Interviewer: Which surface of the target, an FlgD Ig-like domain-containing protein from a Candidatus Uhrbacteria bacterium, does this antibody Fv cover?

Target: MAQLNFFHICGDAFLTEGSRALNVIGIFDQVHAQKFPALIPSFATVAHVTAMEGVHKLKLIIKHEGNSVAEIASEFTGSNHQWISHYAGMSFPVAGEYLFEIRVDDELIGTKRLEIKQV

Starting design: VH: EVQLVESGGGLVQPGGSLRLSCAASGFTFDDYEMHWVRQAPGKGLEWVASIDPEYGSTSYADSVKGRFTISADTSKNTAYLQMNSLRAEDTAVYYCARAGQYVRLPGLGKFSTNLAYWGQGTLVTVSS VL: DIQMTQSPSSLSASVGDRVTITCRASQSIYSFLAWYQQKPGKAPKLLIYSASNLQSGVPSRFSGSRSGTDFTLTISSLQPEDFATYYCQQLYDLPATFGQGTKVEIK

Modelled complex:
């Protein structure tokens, strides 16, 4: 019974020292690239997940036309989790729509689209 | 419950060999890289080797390359570290560890981004 | 290989003090850095991953931050159970190198 409160693709994300306040910098949903594969040197994803108390598996799966191009797997214990992931030098092979799927305990709880346009 | 239990440590003479085992339970074994990290008495942590059981990829620290071999037996949920040509400087507590988070790139590999689970360690002493 | 320069090598502090430990990477590792706590005779315990994410079950007085290739672990109000040795580790590239450690002792 997990729920996705928010999910963003962004340039960076981090927690403020001490307070743990979430910072999300440079939210985007499009990338323009001249050449393919398109290389994004650095970006992040942030997701706020609530669930029943317990140990939970997290996955983010990036898909294009139904095929996985990357999978990030993590875990959390508790009922509340802010998941920040950073990515370096990720390649996107073709222009088009990519779907970022968040799954908790193998159940899809939300998605975010990223469009990569050839210019 | 994730558990990692090392065994196979002991006293060995220089030039000798030992095989360490890391018995794993509480997770799907070939979903995760397994790492060996060692700590010499009174010293810091040193990463030694890793294996991705799914893709068969292995990596080694320069200090052990050519002498140590990491392997995995998925049917036994166990990773191994075969240590040959042991030297006094290999004396350490050897830990196995598993990621709590990784990135998987289909066809390319699996990359741990932290080491969240650790065994209790097994002591290897290389001494005459 | 990526070198992790950790400082200080040791420090003395009192309960209630704010403690800061730093690591500098010899090249960009983005945010692929973890912090561990280790007590004598015990395995390391993960505190912080991805530079600033608090591991489940770790007290909120621990926090991590990044500025370029400089990384900081902060304990906002030191507790008796926090006297230990702390290590950073980069997991951007193999070998996944550790800093040399910082021993935090009671004053």
């Amino acid at each position: 019974m997990a729920q996705l409160n928010f999910f963003h693709i962004c340039g960076d994300a981090f927690l403020t020292e001490g307070s743990r306040a979430l910072n999300v910098i440079g939210i985007f949903d499009q990338v323009h690239a001249q050449k393919f594969p398109a290389l994004i040197p650095s970006f992040a994803t942030v997701a706020h997940v609530t669930a029943m108390e317990g140990v939970h598996k997290l996955k983010l799966i990036i898909k294009h036309e139904g095929n996985s191009v990357a999978e990030i797997a993590s875990e959390f214990t508790g009922s509340n989790h802010q998941w920040i992931s950073h990515y370096a030098g990720m390649s996107f092979p073709v222009a088009g729509e990519y779907l970022f799927e968040i799954r908790v305990d193998d159940e899809l709880i939300g998605t975010k689209r990223l469009e990569i346009k050839q210019v | 419950e994730v558990q990692l239990v090392e065994s196979g440590g002991g006293l060995v003479q220089p030039g000798g060999s030992l095989r360490l085992s890391c018995a794993a339970s509480g997770f799907t074994f070939d979903d995760y890289e397994m790492h060996w990290v060692r700590q010499a008495p009174g010293k810091g942590l040193e990463w030694v080797a890793s294996i991705d059981p799914e893709y068969g990829s292995t990596s080694y620290a320069d200090s052990v390359k050519g002498r140590f071999t990491i392997s995995a037996d998925t049917s036994k949920n166990t990773a191994y570290l075969q240590m040959n040509s042991l030297r006094a400087e290999d004396t350490a507590v050897y830990y196995c560890a598993r990621a709590g988070q990784y990135v998987r790139l289909p066809g390319l590999g699996k990359f741990s981004t932290n080491l969240a689970y650790w065994g209790q360690g097994t002591l290897v002493t290389v001494s005459s | 290989d990526i070198q992790m320069t950790q400082s200080p090598s040791s420090l003395s502090a009192s309960v209630g003090d704010r403690v800061t430990i730093t690591c500098r990477a010899s090249q960009s590792i983005y945010s692929f850095l973890a912090w561990y706590q280790q007590k004598p005779g015990k395995a390391p315990k993960l505190l912080i991953y991805s530079a600033s994410n608090l591991q489940s079950g770790v007290p909120s007085r621990f926090s991590g931050s990044r500025s370029g290739t400089d990384f900081t672990l902060t304990i906002s109000s030191l507790q008796p159970e926090d006297f230990a040795t702390y290590y950073c580790q980069q997991l951007y590239d193999l070998p996944a190198t550790f800093g040399q450690g910082t021993k935090v002792e009671i004053k």

Designer: Mostly strands: the heavy chain (HC) lies along target Val69 to Glu75, and the light chain (LC) around target Ile84 to Ala88. Numbering is sequential along each chain. All structures and binding effects here are computed, not measured. Each mutant is compared with the reference, the best design so far.

Interviewer: HC Gln101 hydrogen-bonds to target Ser74 and Trp83, LC Phe32 rests on target His86 and Ala88, and LC Ser52 grazes target Phe14 and Leu15. Classify the predicted effect on binding of glutamine 101 to leucine, phenylalanine 32 to tyrosine and serine 52 to asparagine together.

Designer: Greatly decreased, with no reliable pose. Leucine cannot make those hydrogen bonds, but the three substitutions can't be judged separately.

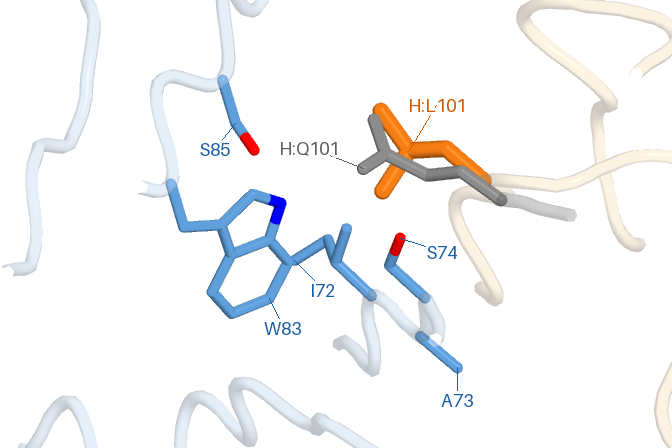
HC glutamine 101 to leucine near target Ser74 and Trp83, with the old side chain gray, the new orange and the target blue. These views use one predicted model apiece and draw its polar contacts as dashes; some don't hold up in repeat predictions, and the text doesn't count them.

Interviewer: LC Tyr92 lies against target Ala88. Rate tyrosine 92 to serine.

Designer: It hurts predicted binding, and the pose becomes uncertain. Serine is probably too small to cover the alanine.

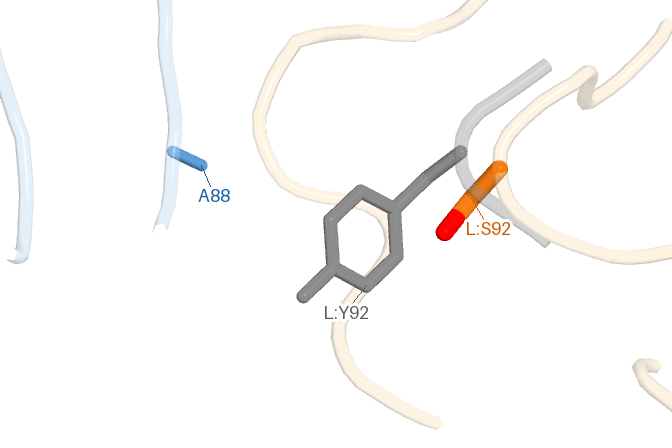
LC tyrosine 92 to serine near target Ala88.

Interviewer: LC Ser31 touches target His86. Is serine 31 to isoleucine harmful or helpful?

Designer: Harmful, the prediction suggests. No dependable pose emerges; a branched, nonpolar side chain may fit poorly beside the histidine.

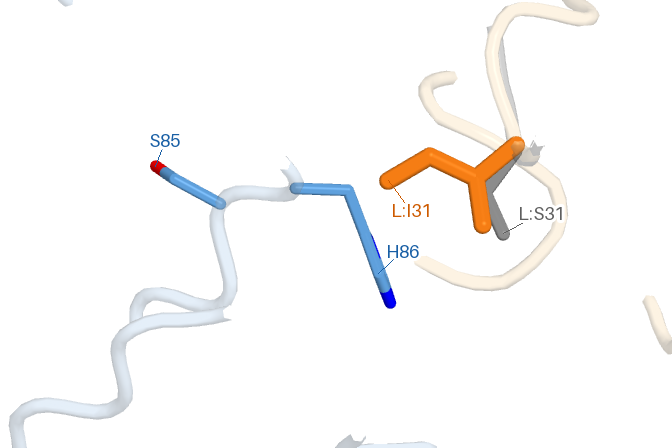
LC serine 31 to isoleucine, overlaid on the reference pose, near target Ser85 and His86.

Interviewer: Any binding benefit from LC phenylalanine 32 to asparagine, replacing the ring on target His86 and Ala88?

Designer: No predicted benefit, no harm. Asparagine only brushes Ala88, so the ring seems dispensable here.

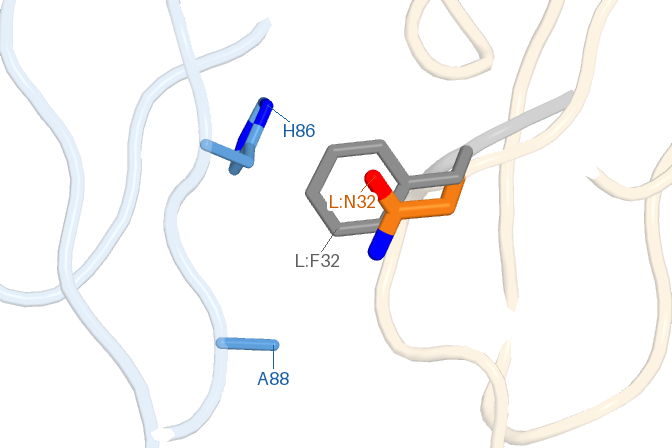
LC phenylalanine 32 to asparagine near target His86 and Ala88.

Interviewer: HC Tyr117 hydrogen-bonds to target Glu75. How would you classify tyrosine 117 to phenylalanine?

Designer: Predicted binding is sharply decreased, and the pose is unresolved. Only the hydroxyl is removed, which points to that hydrogen bond mattering.

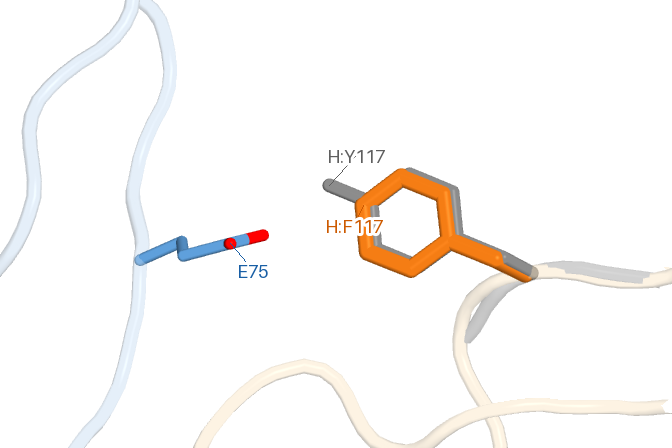
HC tyrosine 117 to phenylalanine, overlaid on the reference pose, near target Glu75.

Interviewer: HC Arg104 holds target Glu71 through a salt bridge and a backbone hydrogen bond. Does arginine 104 to glutamine help or hurt?

Designer: It hurts badly in the model, leaving no trustworthy pose. Glutamine is neutral, so the lost charge pairing is the likely cause.

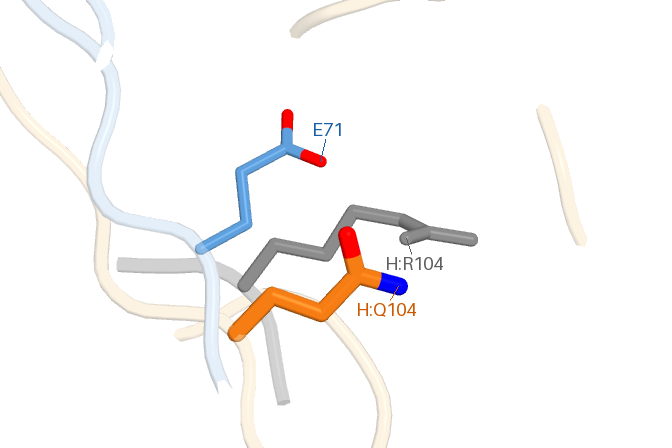
HC arginine 104 to glutamine near target Glu71.

Interviewer: HC Gln101 sits against target Ile72, besides bonding to Ser74 and Trp83. Is glutamine 101 to glutamate harmful or helpful?

Designer: Very helpful, as predicted, and this becomes the reference. Glutamate keeps the same partners, while the pose shifts and HC Val103 leaves target Ile72. A carboxylate may accept stronger hydrogen bonds, though the contacts alone don't explain the gain.

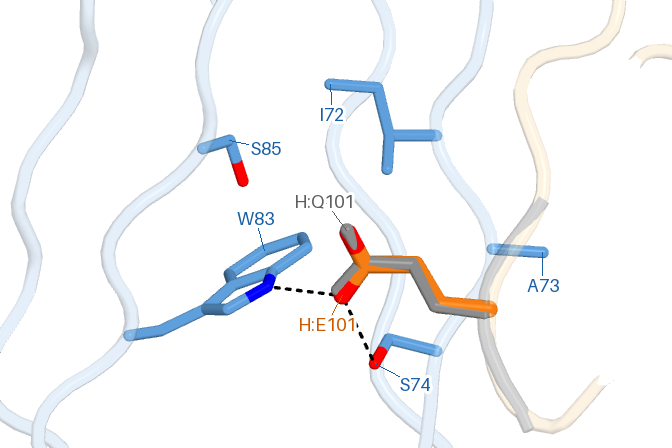
HC glutamine 101 to glutamate near target Ile72, Ser74 and Trp83.

Interviewer: LC Ser52 now just grazes target Leu15. Any benefit from serine 52 to threonine?

Designer: No benefit or harm is predicted. Threonine finds no lasting contact, so its extra methyl apparently adds little.

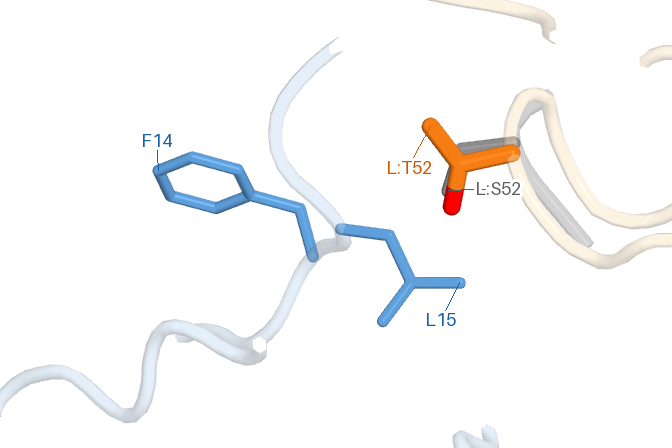
LC serine 52 to threonine near target Phe14 and Leu15.

Interviewer: HC Glu101 bonds to target Ser74 and Trp83, LC Asn53 bonds to target Ile84's backbone, and LC Leu54 skims target Arg20. Classify glutamate 101 to tryptophan, asparagine 53 to tryptophan and leucine 54 to glutamate together.

Designer: A large decrease in predicted binding, without a credible pose. Two bulky rings replace hydrogen-bonding groups and may crowd the interface, but no single culprit is isolated.

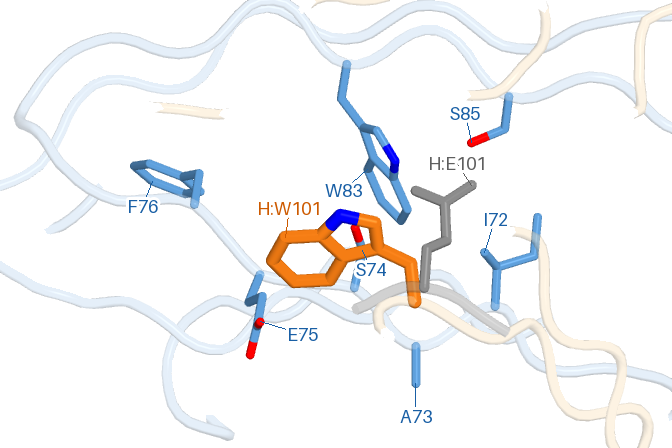
HC glutamate 101 to tryptophan, overlaid on the reference pose, near target Ser74 and Trp83.

Interviewer: Rate LC asparagine 53 to serine, at that hydrogen bond to target Ile84.

Designer: Neutral in the prediction. Serine makes no stable contact, suggesting the bond contributes little.

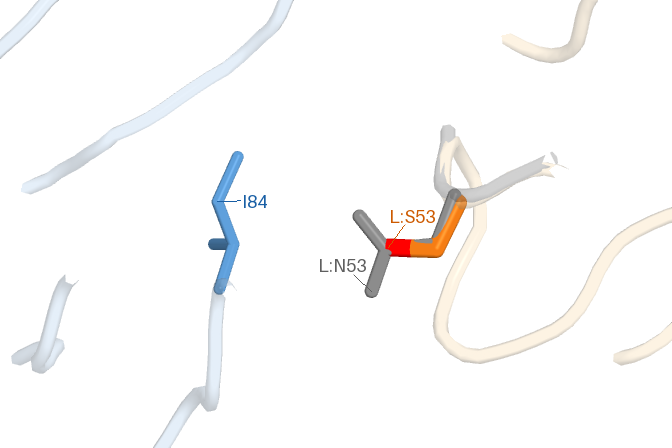
LC asparagine 53 to serine near target Ile84.

Interviewer: HC Thr113 has no persistent target contact. Is threonine 113 to isoleucine harmful or helpful?

Designer: Helpful, by the model, and it joins the reference. Isoleucine doesn't engage the target either, so contacts offer no explanation. It might steady its own loop, CDR-H3.

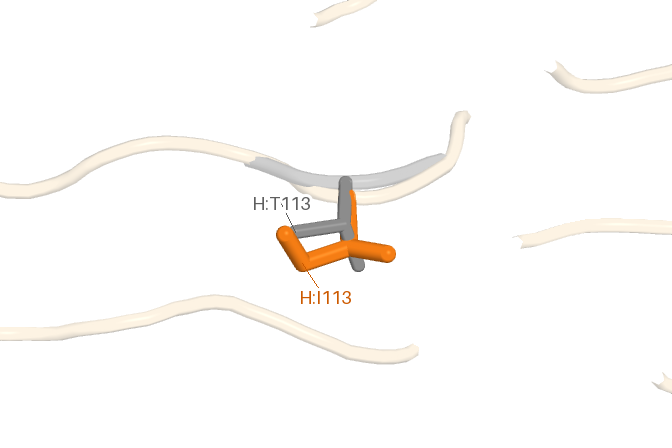
HC threonine 113 to isoleucine, with no target residue close enough to draw.

Interviewer: HC Tyr117 bonds to target Glu75, LC Ser31 touches target His86, and LC Asn53 bonds to target Ile84. Any benefit from combining tyrosine 117 to glutamate, serine 31 to phenylalanine and asparagine 53 to glycine?

Designer: None; it's a predicted liability. LC Phe31 still touches His86, LC Gly53 loses contact, and the LC newly meets target Leu15, Ser19 and Phe76. But HC Glu117 puts a negative charge beside Glu75. That repulsion is a plausible cause, though not isolated.

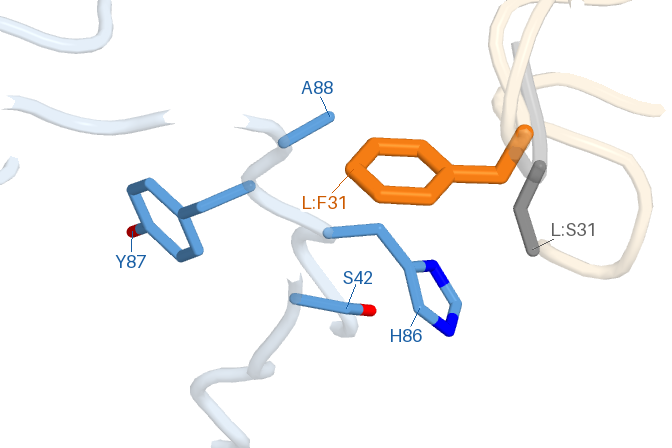
LC serine 31 to phenylalanine near target Ser42, His86, Tyr87 and Ala88.

Interviewer: HC Leu105 rests on target Ala70, LC Ser52 grazes target Phe14 and Leu15, and LC Asn53 bonds to target Ile84. Classify leucine 105 to tyrosine with serine 52 to threonine and asparagine 53 to serine.

Designer: Predicted binding is increased, and all three enter the reference. HC Tyr105 stays on Ala70. LC Thr52 now nestles against Phe14 and Leu15 and bonds to Leu15's backbone, while LC Ser53 only skims Leu15 and Ile84. LC Phe32 also reaches target Tyr87, and LC Ser65 target Glu17. Both LC substitutions are neutral alone, so the gain may come from the tyrosine or the combination.

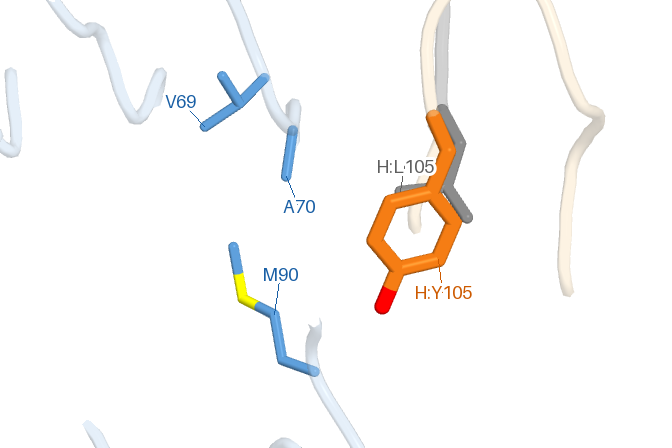
HC leucine 105 to tyrosine near target Val69, Ala70 and Met90.

Interviewer: HC Arg104 still pairs with target Glu71. Rate arginine 104 to serine.

Designer: It hurts predicted binding severely. The backbone bond survives, but the salt bridge goes. HC Glu101 gains a bond to target Ser85, while LC Thr52 and Ser56 lose theirs to target Leu15 and Thr77. As with glutamine, the missing positive charge is the likely reason.

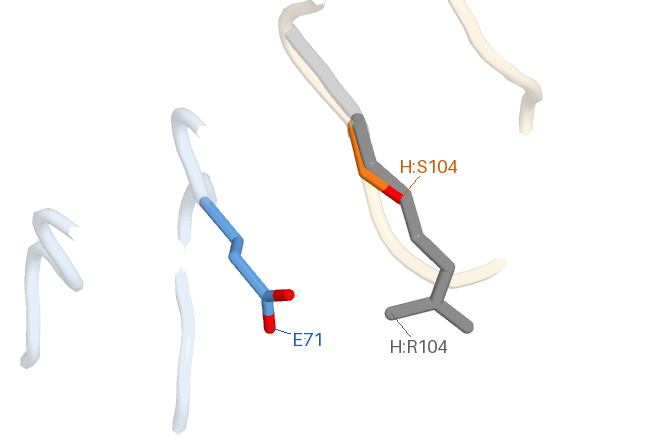
HC arginine 104 to serine near target Glu71.

Interviewer: HC Tyr102 lies over target Ala73, and their backbones hydrogen-bond. Is tyrosine 102 to methionine harmful or helpful?

Designer: Very harmful, going by the prediction. The backbone bond remains but the packing disappears. A flat ring probably covers the small alanine better than a flexible chain does.

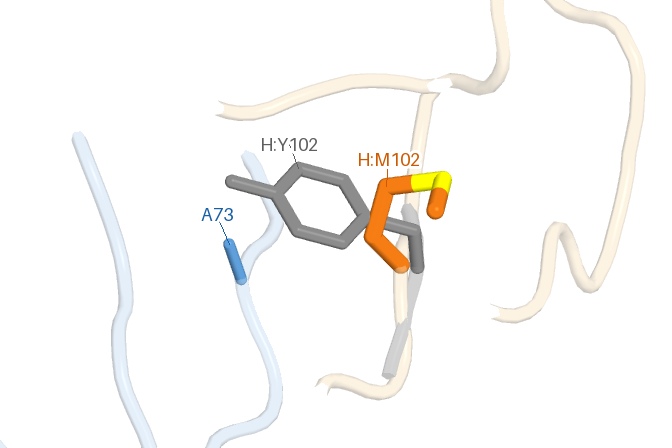
HC tyrosine 102 to methionine near target Ala73.

Interviewer: HC Glu101 bonds to target Ser74 and Trp83, HC Tyr117 to target Glu75, and LC Phe32 covers target His86 to Ala88. Any benefit from glutamate 101 to isoleucine, tyrosine 117 to isoleucine and phenylalanine 32 to leucine together?

Designer: None; it's a major predicted liability. HC Ile101 merely touches Ser74, HC Ile117 loses contact, and LC Leu32 keeps only Ala88. The LC gains packing against target Pro41 and His86 but loses its bonds to Leu15 and Thr77. Stripping out hydrogen bonds probably costs most, though the substitutions can't be separated.

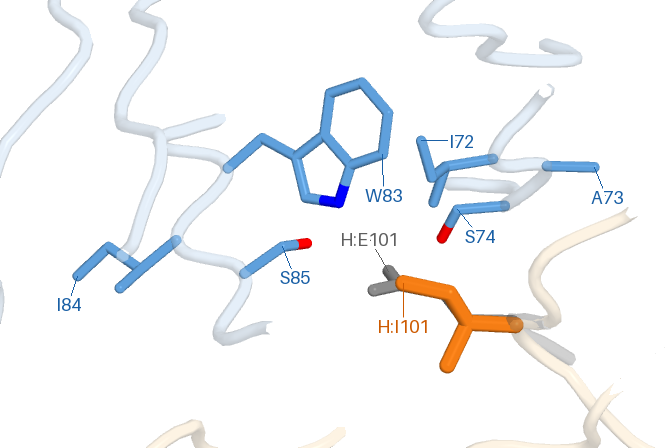
HC glutamate 101 to isoleucine near target Ile72, Ser74 and Trp83.

Interviewer: Which design is best overall?

Designer: The one carrying HC Glu101, Tyr105 and Ile113 with LC Thr52 and Ser53. It is predicted to bind far better than the start, with a confidently modelled interface.

Final design: VH: EVQLVESGGGLVQPGGSLRLSCAASGFTFDDYEMHWVRQAPGKGLEWVASIDPEYGSTSYADSVKGRFTISADTSKNTAYLQMNSLRAEDTAVYYCARAGEYVRYPGLGKFSINLAYWGQGTLVTVSS VL: DIQMTQSPSSLSASVGDRVTITCRASQSIYSFLAWYQQKPGKAPKLLIYSATSLQSGVPSRFSGSRSGTDFTLTISSLQPEDFATYYCQQLYDLPATFGQGTKVEIK

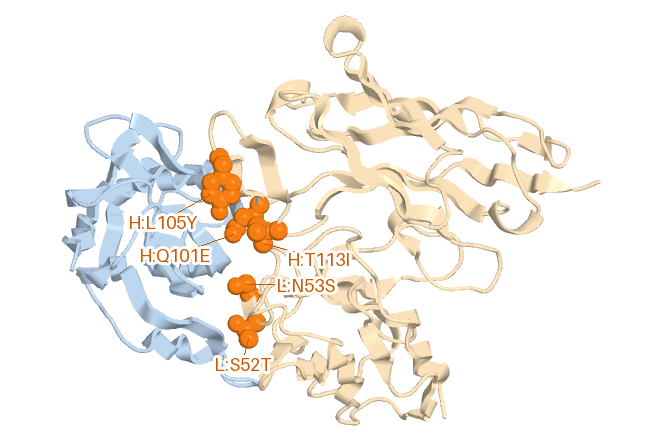
The final complex, target pale blue and binder pale orange, with side chains that differ from the start as orange spheres.

Interviewer: What does this target want from a binder?

Designer: The predictions favor a CDR-H3 that pairs backbones with target Glu71 and Ala73 and matches the side chains along that strand. That means a positive arginine at HC 104 for Glu71, a ring at HC 102 over Ala73, and glutamate at HC 101 for Ser74 and Trp83. Target Glu75 takes the hydroxyl of HC Tyr117 and a salt bridge from HC Arg98. Isoleucine is favored at HC 113, and tyrosine suits HC 105 alongside LC Thr52 and Ser53.

On the LC, they favor Tyr92 against target Ala88 and a small Ser31 beside target His86, while positions 32, 52 and 53 tolerate some polar substitutions. They argue against neutralizing HC 104 or losing the HC 117 hydroxyl and, less conclusively, against hydrophobic residues at HC 101 or an acid beside target Glu75.